Substitutions in a minibinder against a bacterial dihydrolipoyl dehydrogenase

Target sequence: MGLTEAQAQEKGLEVQVGKFPFTALGKAQVLAETAGFVKIVGDGKSGQILGVHIIGPRATDLIAVGGLAVELKASMEQLAETIFAHPTISEAVKEAAEDFLGRAIHLPQRKG

Starting binder, 63 residues: SYRRRFYRYVGRFYRLDRRIYRLWKKRNKRKIYKVYRKIDRLSRKVQKSDPKLFGKVPEELMQ

Co-folded model of the target and the binder:
Amino acid sequence: MGLTEAQAQEKGLEVQVGKFPFTALGKAQVLAETAGFVKIVGDGKSGQILGVHIIGPRATDLIAVGGLAVELKASMEQLAETIFAHPTISEAVKEAAEDFLGRAIHLPQRKG
Amino acid sequence: SYRRRFYRYVGRFYRLDRRIYRLWKKRNKRKIYKVYRKIDRLSRKVQKSDPKLFGKVPEELMQ
């Protein structure tokens, strides 16, 4: 829903992304439905959510959160501060927003 | 092989995701839902064949 990373870059925006794989989510592990990820594209200067991209368990339900965030031009901070019930699959959306903000506990991405 | 499966599934997701953007701009809610149903089926295929395939979030969706 919304812009991809490439589409936002083509518009000349300063793009930043947050990512969270369902393999790192406790509820997804309990359900044994771990294939997929959440990726959130945002404006690196303002923190505005530009696009939300989901493949995985309950994507048709979870995308409503991303769709609303895009429609309202919400900030990544607003999404990260939203109360998500625990344990839920929807927490993956919150975790991706936290990753954008540099606050997520998630699998290391860098390789030294 | 893993490379062929990865490219196939990532490529198909990317095409469906780009279609979501076009339908969203046109406010075609019913077709958006149908595309998300296809994404759900794709996820379940990946889960059955290689549940760890998307364990690393792709650095790039197809350029």

The site centered on a target strand carrying His53, Ile54 and Ile55 and the loop after it, Gly56 to Arg58. It also took in the target's Thr34 to Gly36 loop, Phe37, Lys19 and Pro21 on other strands, the N-terminal residues, and a helix bearing Thr60, Ile63 and Val70. The binder met this surface with three helices. All structures were computed, as was every verdict on whether binding rose, fell or held; nothing was measured. Each variant was built on the best design so far, called the working design, and compared with it.

The first variant was Phe54→Trp in binder helix 3, where the phenyl ring had rested against target Gly36, Phe37 and Ile55. For this variant, predicted binding deteriorated. No reliable pose emerged, so new contacts could not be assigned. The larger indole may not have fitted the space as it stood.

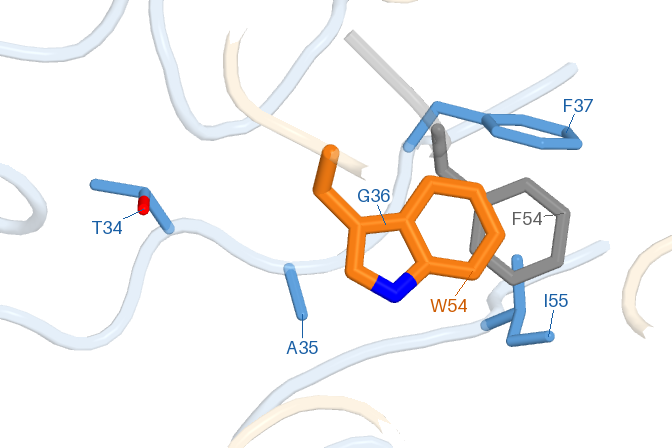
Phe54→Trp beside target Ala35, Gly36, Phe37 and Ile55, with the old side chain gray, the new one orange and target residues blue. These views use one predicted model apiece and draw its polar contacts as dashes; the description keeps to bonds found in a majority of the models.

The next variant combined Phe54→Trp with Pro58→Ser, also in helix 3. The proline had touched target Phe37. The modelled grip on the target was tighter than before, and this became the working design. Trp54 hydrogen-bonded to the backbone of target Ala35 and lay against Ala35, Ile55 and Gly56, while Ser58 bonded to the backbone of target Gly36. The pose shifted, bringing helix 2 against target Pro57, Thr60 and Ile63 in new places while helix 1 gave up some contact with Phe37, His53 and Ile54. Replacing the rigid proline may have let the indole settle, though serine was never tested alone and the gain belonged to the pair.

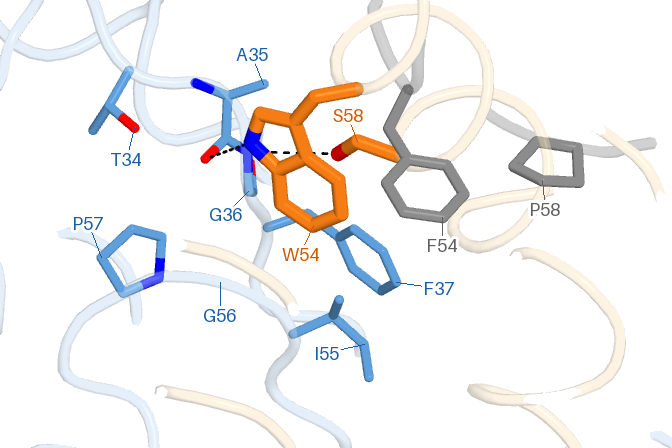
Phe54→Trp and Pro58→Ser near target Ala35, Gly36, Phe37 and Ile55, with the old binder laid onto the new pose.

Tyr14→Arg changed a helix 1 residue that had no lasting contact with the target. Seemingly, the computed affinity was about the same as that of the working design, and the substitution was not kept. Arginine found no partner either, which probably explained the indifference. A hydrogen bond from binder Gln47 to target Thr34 disappeared without evident cost.

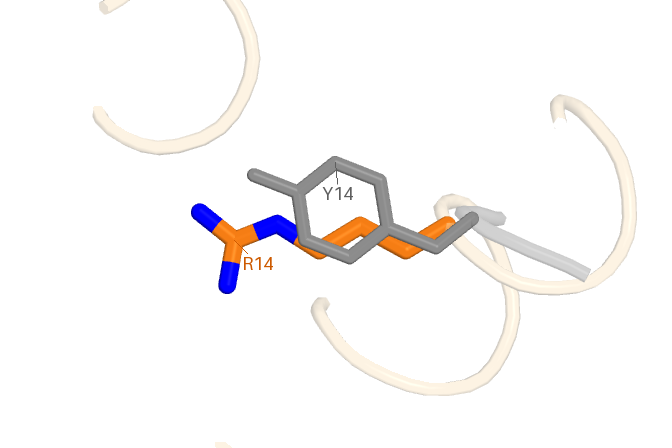
Tyr14→Arg, with no target residue close enough to be drawn.

Asp17→Tyr replaced a helix 1 carboxylate that had hydrogen-bonded to target His53. For this variant, binding was predicted to deteriorate sharply, and the complex could not be modelled with confidence. A bulky, neutral ring was probably a poor replacement for an acidic group beside the histidine.

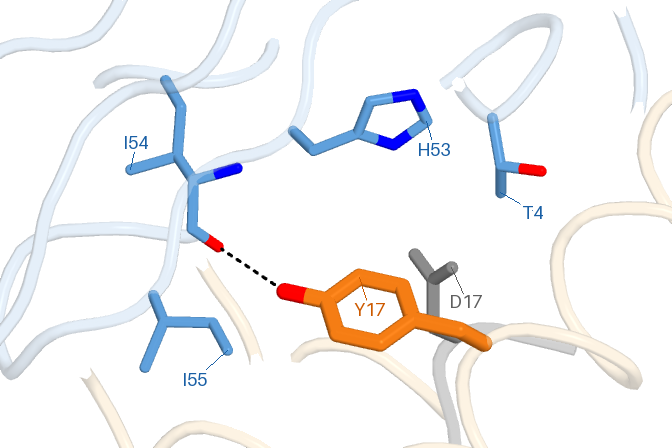
Asp17→Tyr near target Thr4, His53, Ile54 and Ile55.

Trp54→Tyr exchanged the indole that had bonded to the backbone of target Ala35 and covered Ala35, Ile55 and Gly56. The predicted grip was looser than before. Tyrosine preserved the hydrogen bond and the packing at Ala35 but no longer reached the other residues. In this pose, the breadth of the ring appeared to matter along with its ability to donate a hydrogen bond.

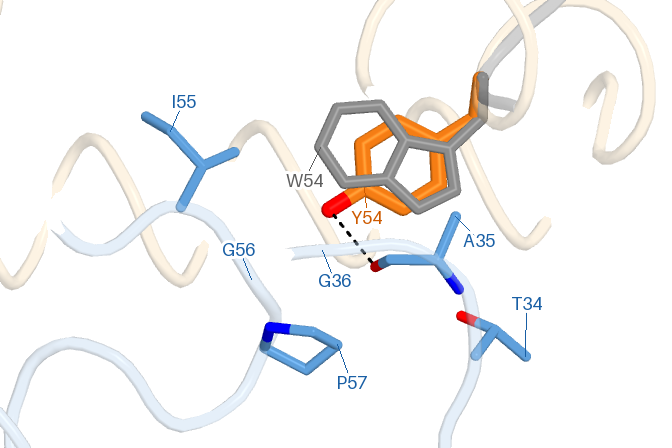
Trp54→Tyr among target Ala35, Gly36, Ile55 and Gly56.

Ser43→Gly and Ser58→Thr were made together. Ser43, in helix 2, had nestled against target Gly56 and Pro57 and bonded to the Gly56 backbone; Ser58 had bonded to the backbone of target Gly36. The modelled affinity appeared lower than that of the working design. Gly43 made no stable contact, Thr58 touched Gly36 without the hydrogen bond, and helix 2 lost contacts with target Ile55, Pro57 and Thr60. Losing the bonds to the loop backbones was a plausible cause, but neither substitution could be blamed separately.

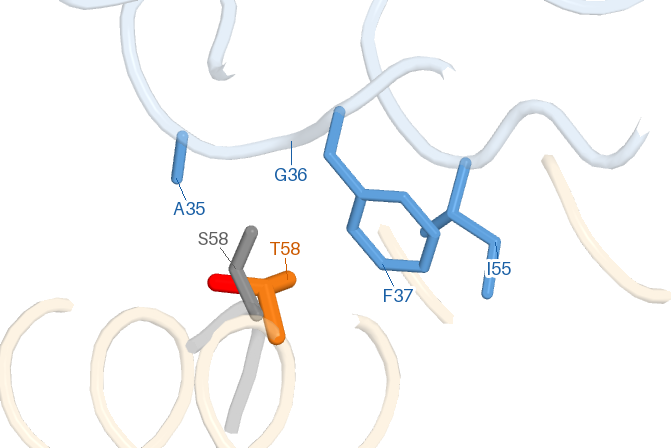
Ser58→Thr near target Ala35, Gly36, Phe37 and Ile55.

Gln47→Lys altered a helix 2 residue that had leaned on target Thr34 and hydrogen-bonded to it. For this variant, computed binding probably weakened. Lysine only grazed target Glu33 and Thr34, forming no salt bridge with the glutamate. The neutral amide seemed to fit this loop better than a long, charged chain.

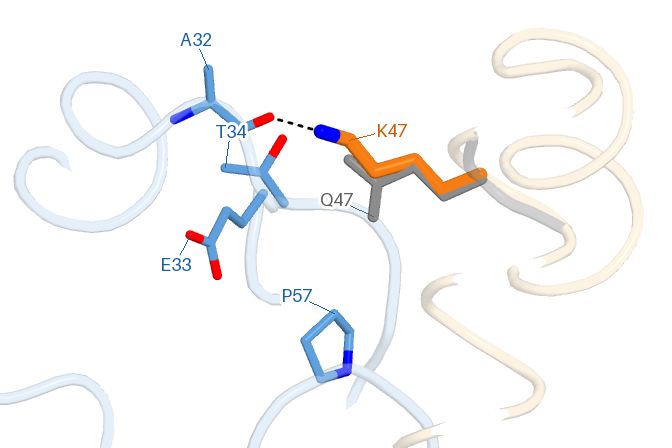
Gln47→Lys near target Ala32, Glu33, Thr34 and Pro57.

Leu61→Ile rearranged a helix 3 side chain that had rested on target Phe37. The expected grip was looser than before. Isoleucine still touched Phe37, but the hydrogen bonds from binder Gln47 to target Thr34 and from binder Ser58 to target Gly36 were lost. Branching next to the backbone suits a helix less well and may have nudged this end of the binder out of position.

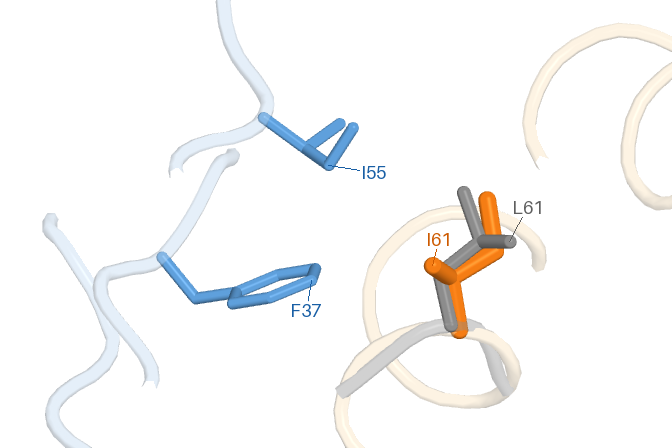
Leu61→Ile beside target Phe37 and Ile55.

Tyr21→Ala removed a helix 1 ring that had pressed against target Leu3 and Gln7. Seemingly, the predicted affinity was far higher, and the variant became the working design, with Trp54 and Ser58 retained. Alanine only brushed target Thr4 and Gln7. In helix 2, however, Ile32 now met target Met1, Arg37 met Thr60, and Asp40 met Arg58. Binder Trp54 lost contact with target Ile55, and the backbone of binder Gln63 lost a bond to target Lys39. The tyrosine may have acted as a wedge that kept helix 2 from seating fully.

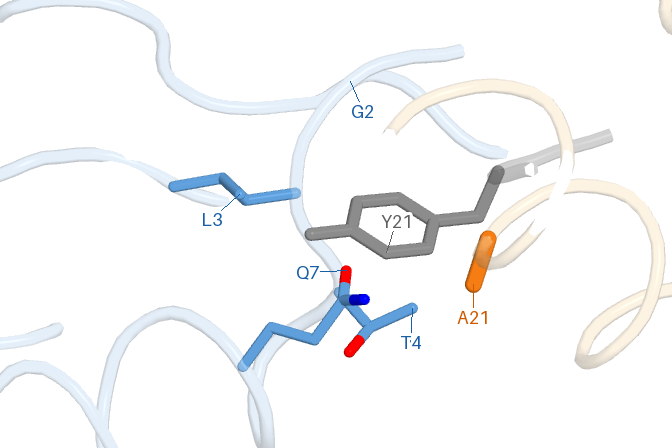
Tyr21→Ala near target Gly2, Leu3, Thr4 and Gln7.

Glu59→Arg reversed a charge in helix 3. The glutamate had paired with target Lys19 in the starting design but by now had no consistent partner. For this variant, predicted binding persisted essentially unchanged, and glutamate was retained. Arginine likewise made no steady contact, although binder Asp40 gained packing against target Thr60. The position apparently lay outside the interface in this pose.

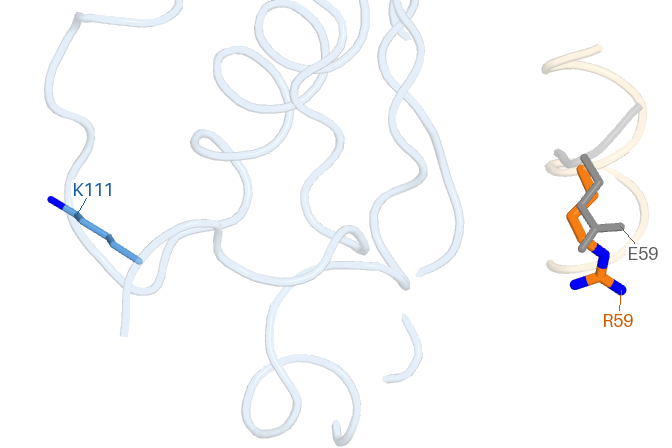
Glu59→Arg, with target Lys111 nearby.

Leu61→Pro replaced the leucine, which in the current working design touched both Phe37 and Ile55 of the target. The computed grip was much looser than before, and no trustworthy pose was found. Proline lacks a backbone amide hydrogen and has little reach, so it may have distorted helix 3 while uncovering the hydrophobic patch. As with isoleucine, the result suggested a need for leucine's shape and its ease in a helix.

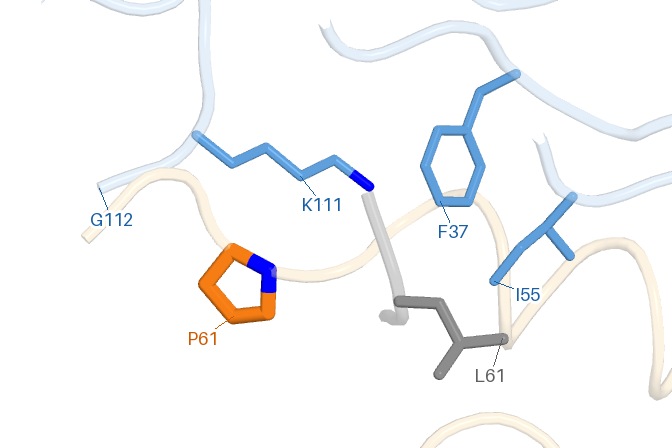
Leu61→Pro near target Phe37 and Ile55, with the variant laid onto the earlier design's pose.

Gln47→Phe put an aromatic ring in place of the amide that had touched and bonded to target Thr34. The modelled affinity appeared far lower than that of the working design. Phenylalanine lay against target Ala32 and Glu33 instead. Like lysine, it lacked a firm hold on Thr34. Since the hydrogen bond had vanished harmlessly in the Tyr14→Arg variant, the overall fit of glutamine probably mattered more than that bond alone.

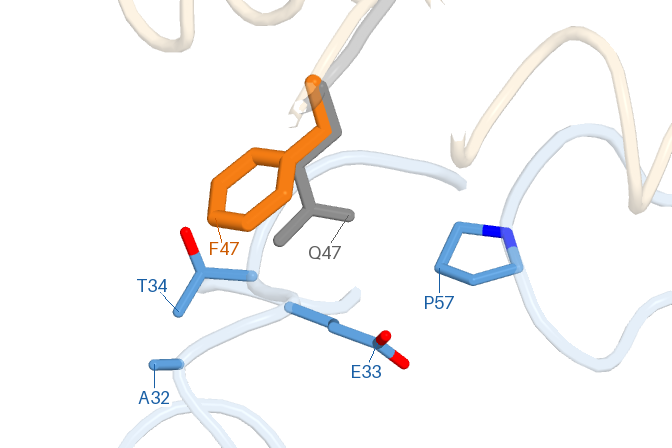
Gln47→Phe near target Ala32, Glu33, Thr34 and Pro57.

Arg44→Glu reversed the charge of a helix 2 residue that had lain against target Pro57, close to the positively charged target Arg58. For this variant, binding was predicted to deteriorate. Glutamate scarcely reached Pro57 and made no salt bridge. Binder Tyr36 and Asp40 gained contacts around target Ala59 and Thr60, but Asp40 and Ser43 lost their bonds to the backbones of target Arg58 and Gly56, and binder Trp54 left Pro57. Arginine's long aliphatic stem on the proline was perhaps worth more than relief from charge repulsion.

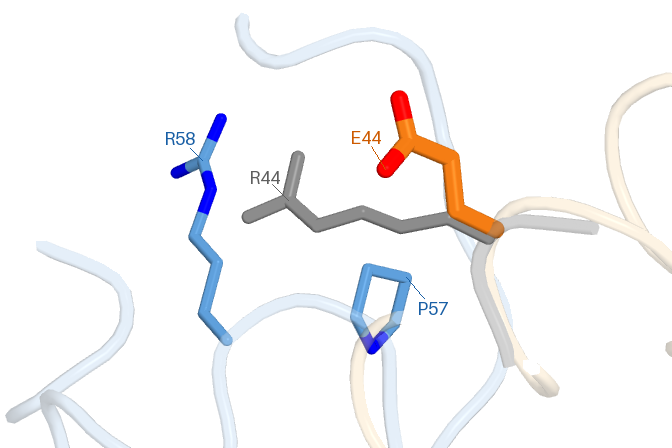
Arg44→Glu beside target Pro57 and Arg58.

Phe13→Ile was paired with Glu59→Ser. Phe13, in helix 1, had packed against target Ile55, whereas Glu59 had no regular contact. The predicted grip was far looser than before, with no dependable model of the complex. Because position 59 had tolerated arginine, loss of the ring on Ile55 was the likelier cause, although the two substitutions were not separated.

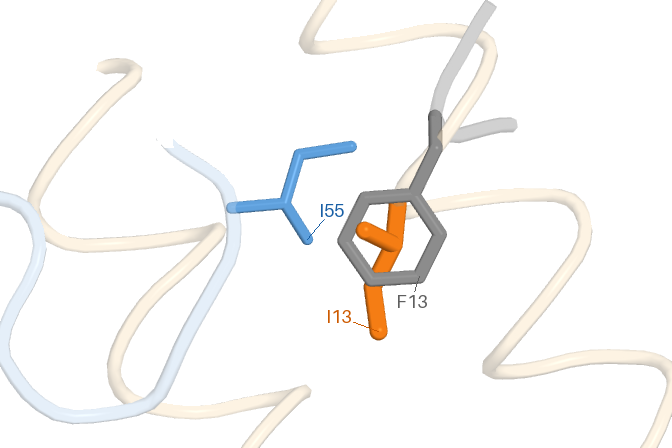
Phe13→Ile beside target Ile55.

Ala21→Tyr and Ser43→Thr came together. Ala21 had lightly touched target Thr4 and Gln7, while Ser43 had sat against target Gly56 and Pro57, bonded to the Gly56 backbone. Seemingly, the computed affinity was much lower, and the binder could not be placed reliably. Restoring tyrosine undid an earlier large gain and could have accounted for much of the drop. Threonine's extra methyl may also have crowded the loop, but its share was unknown.

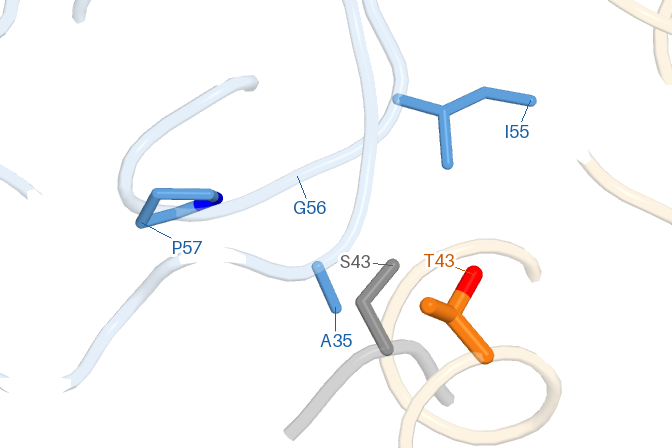
Ser43→Thr near target Ala35, Ile55, Gly56 and Pro57.

Asp40→Thr changed a helix 2 residue that had touched target Pro57 and Arg58 and hydrogen-bonded to the Arg58 backbone and to Thr60. For this variant, modelled binding held roughly steady, and aspartate stayed. Threonine kept the Pro57 contact and the Thr60 bond, and bonded to the backbones of target Ala59 and Thr60. Other contacts were both gained and lost nearby. A short polar side chain seemed sufficient at the start of this target helix, charged or not.

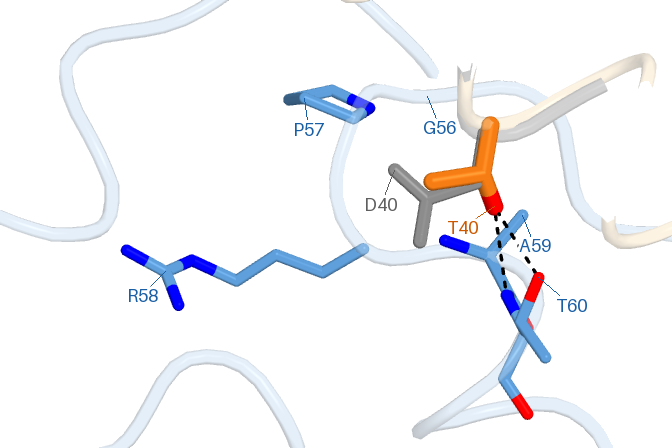
Asp40→Thr among target Pro57, Arg58, Ala59 and Thr60.

Asp17→Glu lengthened the acidic side chain in helix 1, which by this stage made only glancing contact with target His53. The predicted grip was tighter than before, and the substitution was kept. Glu17 packed against target Ile55. The backbone of binder Ala21 gained a hydrogen bond to target Gln7, binder Trp24 reached target Leu3, and binder Asp40 packed on target Thr60, while binder Leu61 lost Ile55. The extra methylene probably supplied reach without the rigid bulk of tyrosine.

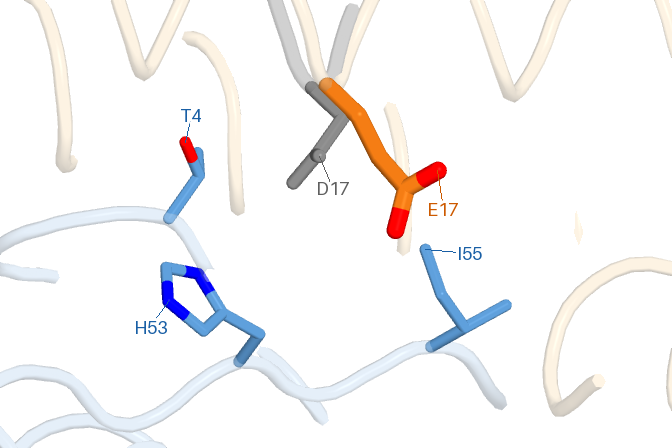
Asp17→Glu near target Thr4, His53 and Ile55.

The best design overall thus carried Asp17→Glu, Tyr21→Ala, Phe54→Trp and Pro58→Ser. It was predicted to bind far better than the starting design, with a confidently modelled interface.

Final binder: SYRRRFYRYVGRFYRLERRIARLWKKRNKRKIYKVYRKIDRLSRKVQKSDPKLWGKVSEELMQ

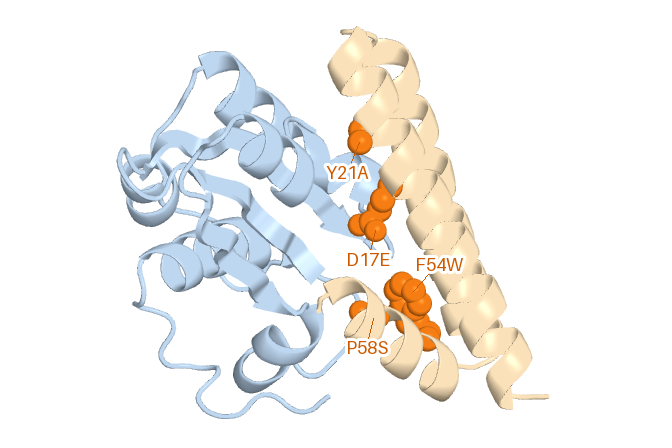
The whole final complex, with the target pale blue, the binder pale orange and the side chains that differ from the start as orange spheres.

Taken together, the predictions favored hydrophobic cover on the target's strands and well-fitted polar groups along its loops. Target Ile55 was covered by binder Phe13, Ile39 and the stem of Glu17, and target Phe37 by binder Leu61 and Met62. Binder Trp24, Ile32, Tyr33 and Tyr36, none of them varied, held the region around target Met1, Ile63 and Val70, while binder position 21 did best with a small side chain. Along the target's Thr34 to Gly36 loop, the models preferred binder Gln47 and a broad, hydrogen-bonding Trp54 accompanied by Ser58. From target Gly56 to Thr60, they favored binder Ser43, the long Arg44 and a short polar residue at position 40. Binder positions 14 and 59 each accepted arginine.

The predictions argued against tyrosine at binder positions 17, 21 and 54, lysine or phenylalanine at 47, glutamate at 44, and isoleucine or proline at 61. Replacements for Phe13, Ser43 and Ser58 fared poorly too, though only paired substitutions tested them.